User: The site on antitoxin HicB from Pasteurellaceae mixes exposed nonpolar side chains and backbone with many acidic groups and a few basic ones. How can a nanobody cover the greasy parts while satisfying the charges around them?

Target sequence: MRYYPAVIHDHEKGGYWATFADEEKLTGVTQGEDLTELDEMLEDLLICNVKDYFDEDKYFPDPTEPKVGERLVAMSSQLEAKVLLNNERVKQGLTKKALGELAGLSAVEIGRILNPRYGSKIDAIEKVLIALGKPLKLSLG

Starting nanobody: QVQLQESGGGLVQAGGSLRLSCAASGSTISNKILTWYRQAPGKQREWVATMDFYGDTAYASSVEGRFTLSRDNAKNTVYLQMNSLKPEDTAVYYCNLYAGRSRYWGQGTQVTVSS

Modelled complex:
Amino acid sequence: MRYYPAVIHDHEKGGYWATFADEEKLTGVTQGEDLTELDEMLEDLLICNVKDYFDEDKYFPDPTEPKVGERLVAMSSQLEAKVLLNNERVKQGLTKKALGELAGLSAVEIGRILNPRYGSKIDAIEKVLIALGKPLKLSLG
Amino acid sequence: QVQLQESGGGLVQAGGSLRLSCAASGSTISNKILTWYRQAPGKQREWVATMDFYGDTAYASSVEGRFTLSRDNAKNTVYLQMNSLKPEDTAVYYCNLYAGRSRYWGQGTQVTVSS
Repeated sequence: MRYYPAVIHDHEKGGYWATFADEEKLTGVTQGEDLTELDEMLEDLLICNVKDYFDEDKYFPDPTEPKVGERLVAMSSQLEAKVLLNNERVKQGLTKKALGELAGLSAVEIGRILNPRYGSKIDAIEKVLIALGKPLKLSLG
Repeated sequence: QVQLQESGGGLVQAGGSLRLSCAASGSTISNKILTWYRQAPGKQREWVATMDFYGDTAYASSVEGRFTLSRDNAKNTVYLQMNSLKPEDTAVYYCNLYAGRSRYWGQGTQVTVSS
């Protein structure tokens, strides 16, 4: 799992609004009535950013160093694996289509794996990473 | 299919005014977060202003007091009134609509402020 820092502000009418700490690379403003809803909306906004980067064939940024008072927004291990896959694809200069061909996958199959909202099995993600020459290396924190 | 169309950009002399529009189709703008960004050549995209779920507004310090957001729910449009324009405001202005699970970007409108 990765954690992306966010800056939280009290809303004058109650509740909270937030942005990511890395405002230049992670865009959007969100809000929540309480911190639970705010976390859910921040996690959703993080996924929106991931989708934009994948659609634009761009390298998704690493987290910034957390500062005191910043709230940490979780990226799931499945989504992190997709981010690692996309970033290696971009680094190798491959389109989504070219990667699908390299991995022996249909356009639908590679599209699902590179969709940050689609639930993909770890084996499917690793199959594509093996085609890139970069199998997963897993560890516990 | 949600689409956002920015309009109202153009060439204006320093000290002048423009009103940008962001018209939405395929989704209402009420109860959603609408944000304006701008990007000058060779620079990172910069937050300009946001209208939140409640219709409350927030502005970047560089534009506060000069720019004003408003909306017309019947026309499904948000406006950015830009007064006292400076050459530093020259950029492509983009609107963004967010309501969870998806967000949408317009294609942008060029604002050029000549000295």

Reply: It needs close packing, plus partners for the polar groups it buries. Here, binder I33 and F53 lie against target Q31, binder D56 pairs with target K13, and CDR3 meets the helical surface around target M41 to D52. Numbering is sequential along each chain, with no antibody scheme. All structures and binding effects here are computed, not measured. Each candidate is built on and compared with the baseline, the best design so far.

User: What does Y54R/D56N do in CDR2?

Reply: Predicted binding is about unchanged. Position 54 trades packing on target H11 for a salt bridge to target E33, while position 56 gives up its bridge to target K13 and settles against H11. Binder A58 also meets target W17. Gains and losses may cancel, and the baseline stays.

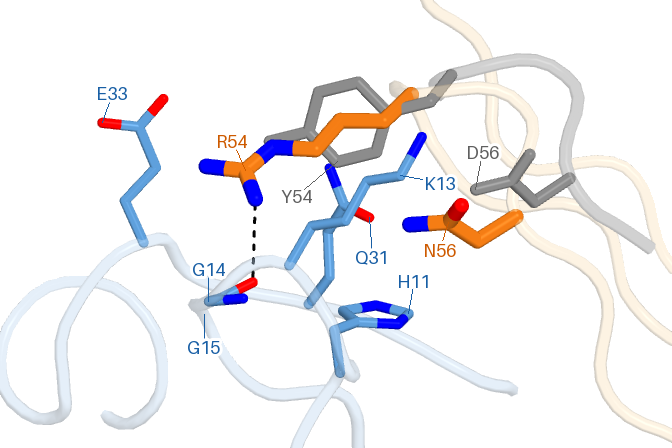
Y54R/D56N near target H11, K13 and E33, with old side chains gray, new ones orange and target residues blue. Dashes in these pictures mark polar contacts in a single prediction; only those that persist from model to model count as bonds in the text.

User: What about I33L/F53V?

Reply: It is predicted to weaken binding greatly. In the baseline, CDR1's I33 rests on target T30 and Q31, and CDR2's F53 meets Q31 through packing and a backbone hydrogen bond. The candidate has no reliable placement, so the cause is unclear.

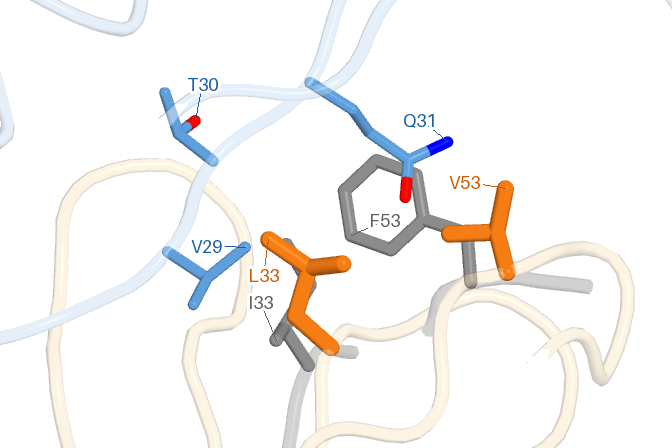
I33L/F53V beside target V29, T30 and Q31.

User: And Y98R/G100N, in CDR3?

Reply: This candidate is far less likely to bind, by the model. Binder Y98 covers target M41, L45 and C48 and hydrogen-bonds to D44 and the M41 backbone, while binder G100 only grazes the helix. The new contacts are uncertain, but arginine's charge may suit that nonpolar patch poorly.

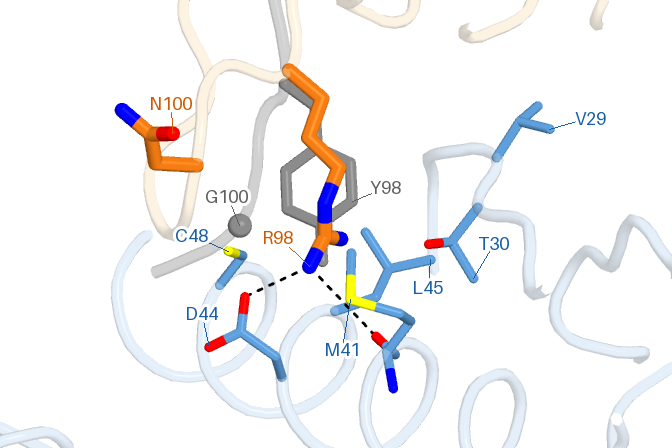
Y98R/G100N with target M41, D44, L45 and C48.

User: How does D52Y/S102D fare?

Reply: The pair is predicted to impair binding severely, leaving no dependable structure. Binder D52 in CDR2 normally hydrogen-bonds to target H11, and S102 in CDR3 brushes target C48. Tyrosine may crowd the first site, or aspartate may be repelled by the acidic helix.

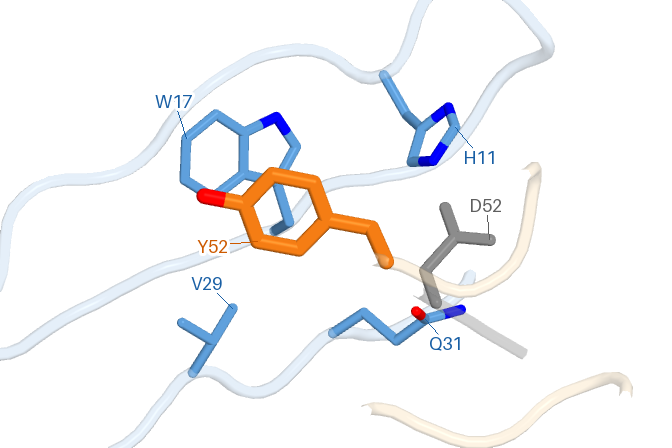
D52Y near target H11, W17 and Q31.

User: What happens with Y54I/R103H?

Reply: Binding is predicted to weaken sharply. Binder Y54 leans on target H11, while R103 in CDR3 hydrogen-bonds to target T27 and N49 and forms a salt bridge with target D52. The new arrangement is unresolved, but a shorter, mostly neutral histidine probably cannot sustain that network.

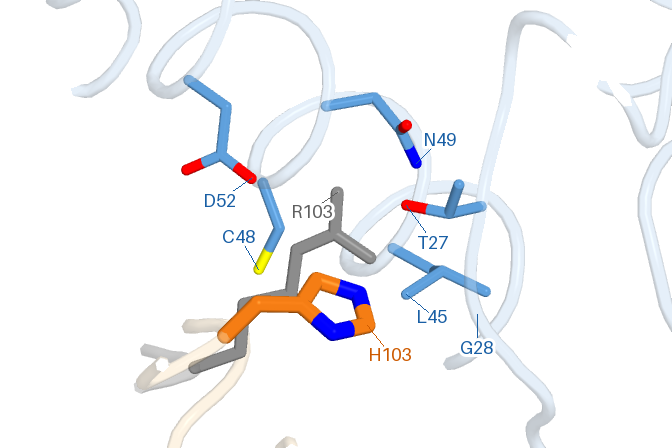
R103H laid onto the earlier design's pose, near target T27, N49 and D52.

User: And F53Q/D56E?

Reply: By the model, it is much less likely to bind. The substitutions remove the ring beside target Q31 and lengthen the acid paired with target K13. Without a trustworthy complex, neither can be singled out.

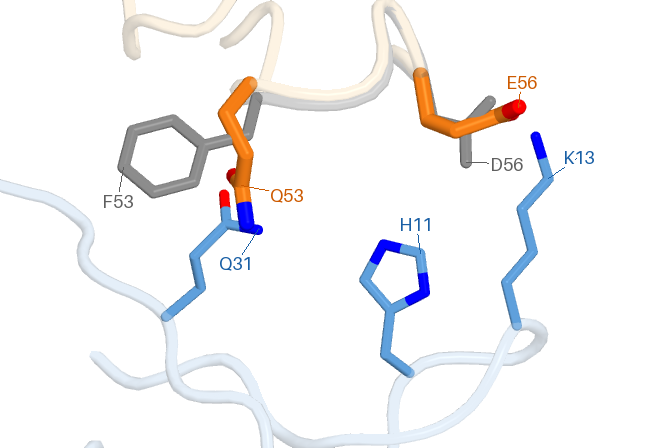
F53Q/D56E overlaid on the earlier design's pose, with target H11, K13 and Q31.

User: What does R101V/S102L do?

Reply: It is predicted to impair binding heavily. Binder R101 in CDR3 makes backbone hydrogen bonds to target D44 and R117, and lies against R117 despite their like charges. S102 makes little contact. Two nonpolar replacements might reshape the loop, though no reliable structure shows this.

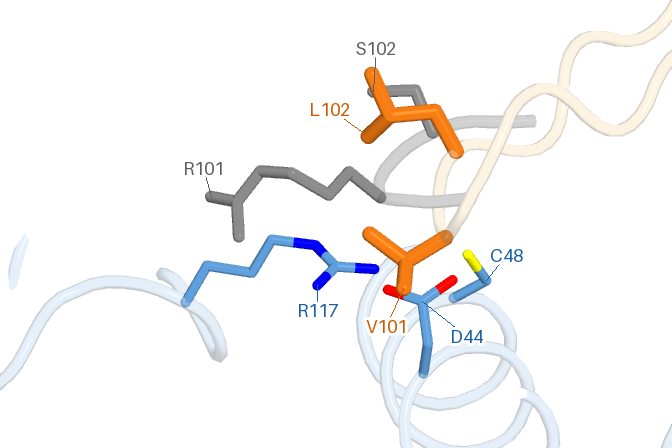
R101V/S102L placed on the earlier design's pose, beside target D44, C48 and R117.

User: How about Y98I/R101M?

Reply: These substitutions are predicted to weaken binding greatly, and the placement becomes uncertain. Methionine removes the positive charge beside target R117, but isoleucine lacks tyrosine's ring and hydroxyl, plausibly sacrificing contacts with target M41 and D44.

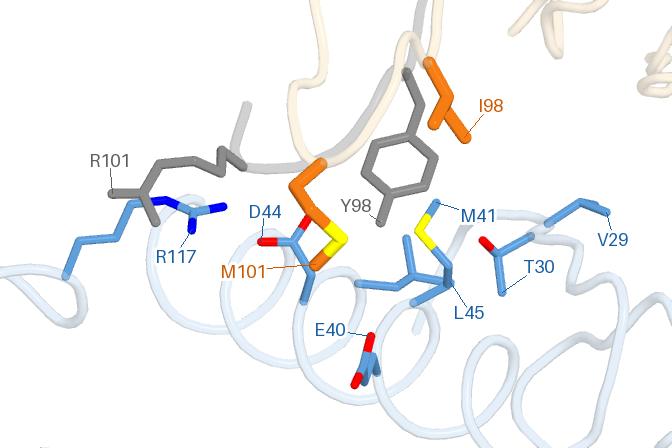
Y98I/R101M near target M41, D44, L45 and R117.

User: What about D56Y/A58Y?

Reply: This pair is predicted to strengthen binding greatly and becomes the baseline. Binder Y56 gives up the salt bridge but spreads across target H11, E12 and K13. Where A58 has no steady contact, Y58 hydrogen-bonds to target H11 and packs against W17. Broader aromatic coverage by CDR2 seems to outweigh the lost charge pair, though the two contributions cannot be separated.

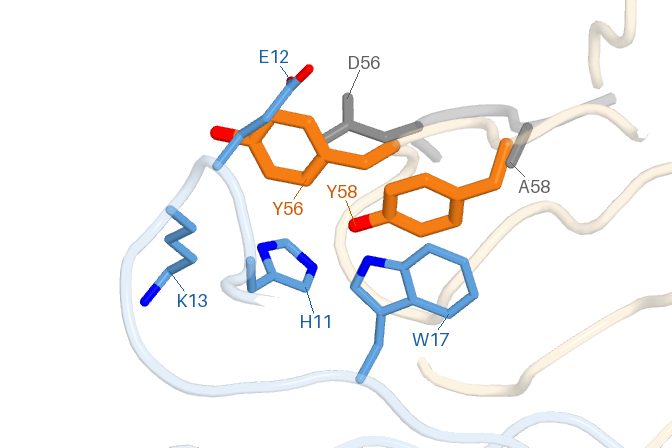
D56Y/A58Y with target H11, E12, K13 and W17.

User: And Y98M/R103S?

Reply: The candidate is far less likely to bind, by the model, and has no settled pose. Methionine probably cannot replace tyrosine's hydrogen bonds to target M41 and D44, and serine lacks arginine's charge for pairing with target D52.

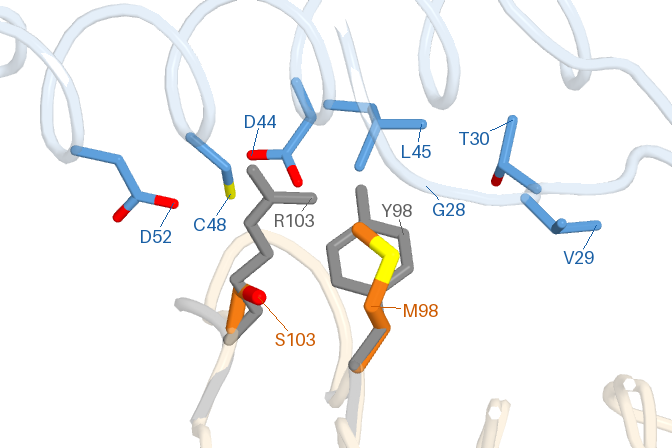
Y98M/R103S laid onto the earlier design's pose, near target D44, L45, C48 and D52.

User: What comes of Y54H/Y98Q?

Reply: Predicted binding is severely impaired. Baseline Y54 now touches target H11 and K13 and hydrogen-bonds to E33, while binder Y98 covers target M41 and L45. The replacements cannot be placed confidently, but glutamine would offer that helix less nonpolar surface.

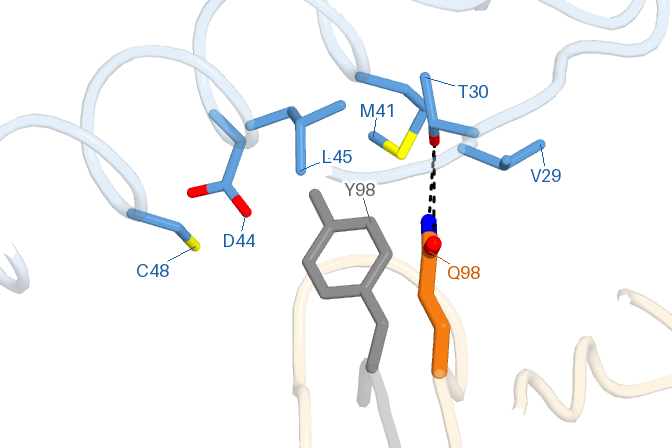
Y98Q beside target M41, D44, L45 and C48.

User: How does I33F/Y56H compare?

Reply: It is predicted to weaken binding by a wide margin. Phenylalanine may fit target T30 and Q31 less well than isoleucine, and histidine may cover less of target H11, E12 and K13. No dependable structure distinguishes these explanations.

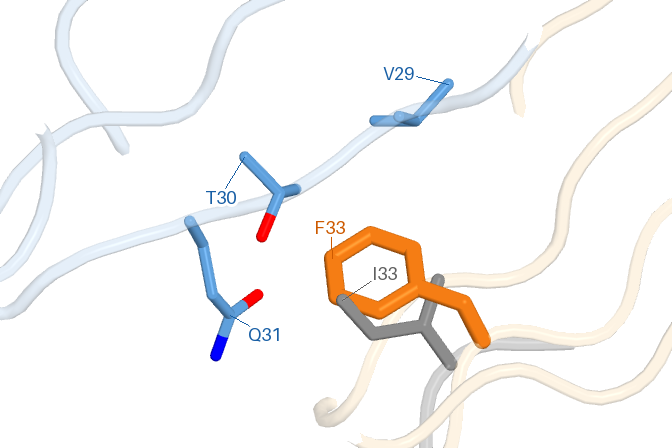
I33F near target V29, T30 and Q31.

User: What about Y54D/G100R?

Reply: It is predicted to improve binding, and both substitutions carry forward. Binder D54 exchanges tyrosine's contacts with target H11 and E33 for a salt bridge to K13 and a hydrogen bond to Q31. Binder R100 reaches beyond glycine to pair with target E40 and lie along M41. Elsewhere, binder Y98 and R103 add helix packing, while R101 loses its backbone bond to target R117. Matching local charges plausibly explains the joint gain.

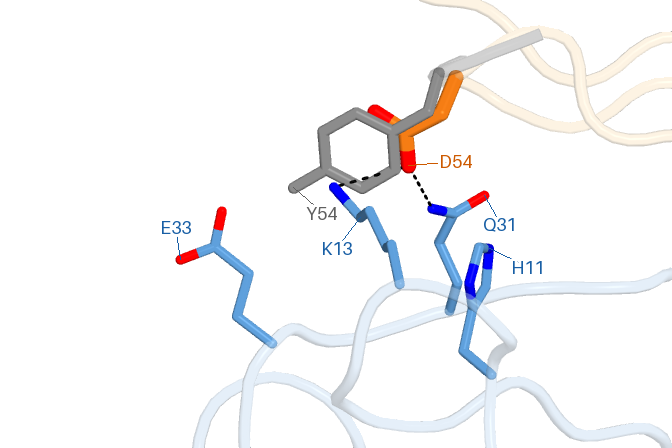
Y54D with target H11, K13, Q31 and E33.

User: And D52R/Y56S?

Reply: By the model, this one is much less likely to bind. Binder R52 still engages target H11 and Q31, and S56 hydrogen-bonds to H11. However, tyrosine's broad packing disappears, and binder D54 loses its links to target K13 and Q31. New hydrogen bonds apparently do not repay those losses.

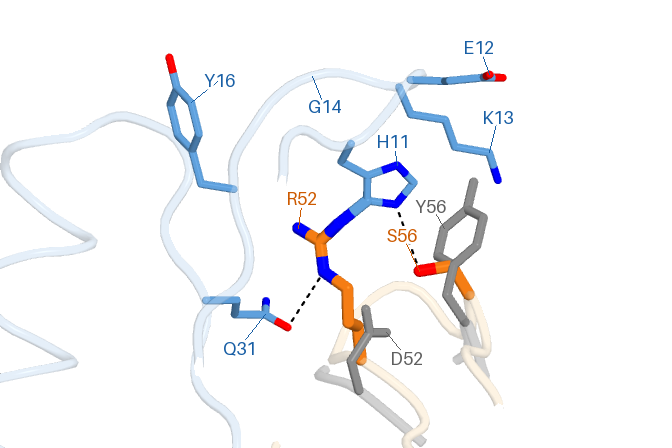
D52R/Y56S near target H11, E12, K13 and Q31.

User: What does R101Y/S102V do?

Reply: It is about as likely to bind as the baseline, by the model, and is not kept. Binder Y101 removes the like charge beside target R117 and regains the backbone bond to it, but loses arginine's packing. Binder V102, like serine, only skims target C48.

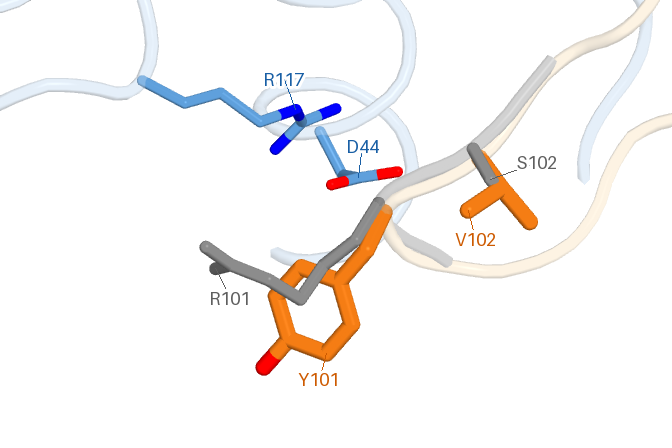
R101Y/S102V beside target D44 and R117.

User: How about D52E/R101P?

Reply: The pair is predicted to impair binding greatly, with no reliable pose. The longer acid may misalign the contacts with target H11 and Q31. Proline restricts the loop and lacks an amide hydrogen, which could break the backbone bond to target D44.

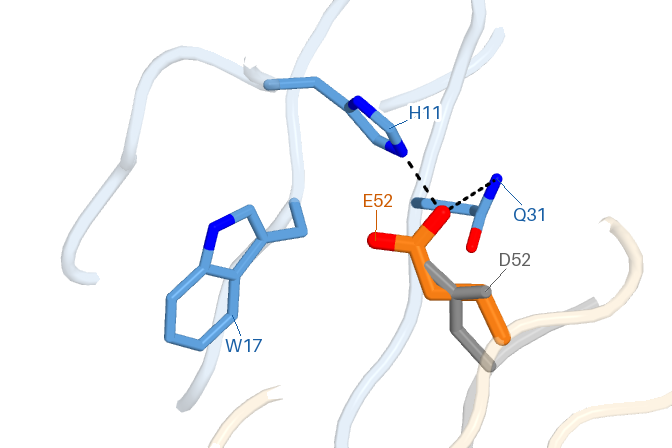
D52E with target H11, W17 and Q31.

User: And F53I/R101G?

Reply: This candidate is predicted to strengthen binding and becomes the baseline. Binder I53 keeps phenylalanine's packing and backbone bond with target Q31. Binder G101 bonds through its backbone to both target D44 and R117, without arginine's like charge. That relief may help, but Y101 offers it too with no net gain, so the contacts explain the result only partly.

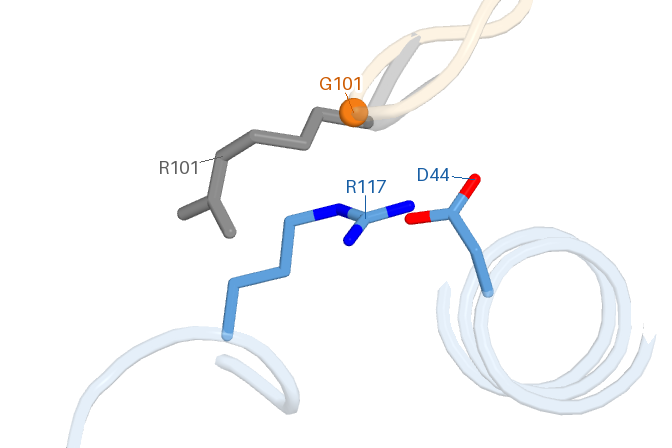
R101G beside target D44 and R117.

User: What about I29V/N31T, in CDR1?

Reply: Predicted binding stays essentially level, and the baseline stands. Neither position contacts the target steadily before or after, which probably explains why.

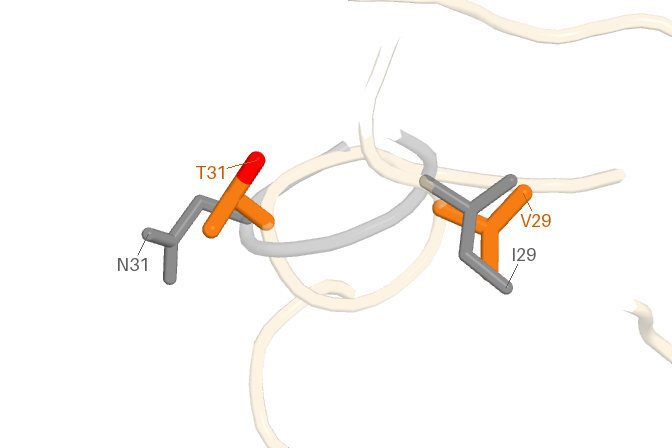
I29V/N31T, with no target residue close enough to draw.

User: Which design is best overall, and what does this target want?

Reply: The best carries F53I/Y54D/D56Y/A58Y/G100R/R101G. By the model, it is far more likely to bind than the starting nanobody, and its interface is confidently predicted.

Final sequence: QVQLQESGGGLVQAGGSLRLSCAASGSTISNKILTWYRQAPGKQREWVATMDIDGYTYYASSVEGRFTLSRDNAKNTVYLQMNSLKPEDTAVYYCNLYARGSRYWGQGTQVTVSS

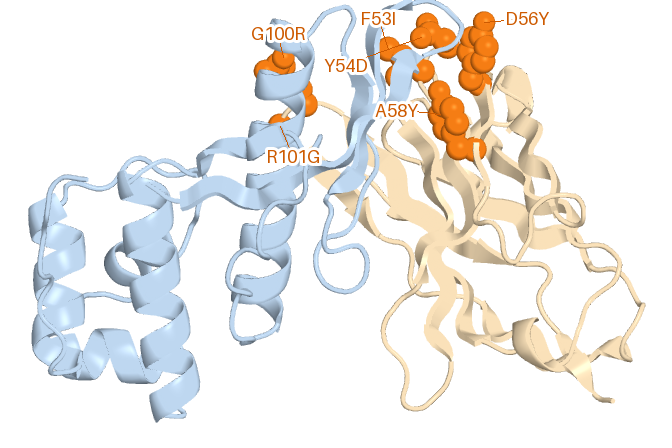
The whole final complex, with the target pale blue, the binder pale orange and side chains that differ from the start as orange spheres.

In CDR2, the predictions favor tyrosines at 56 and 58 over target H11, E12, K13 and W17, with short acids at 52 and 54 for target H11 and K13. They also favor nonpolar packing on target Q31, from isoleucine at binder 33 and isoleucine or phenylalanine at 53.

In CDR3, they favor Y98 for combined packing and hydrogen bonding on the helix, arginines at 100 and 103 facing target E40 and D52, and glycine at 101 with its backbone bonded to target D44 and R117. Binder Y37, W47, T50 and W105 cover target T27 to V29, though no candidate tests them.

The predictions argue against replacing binder I33, D52, Y98 or R103, shrinking Y56, or putting proline at 101. Because every candidate pairs two substitutions, these preferences for individual positions remain inferences.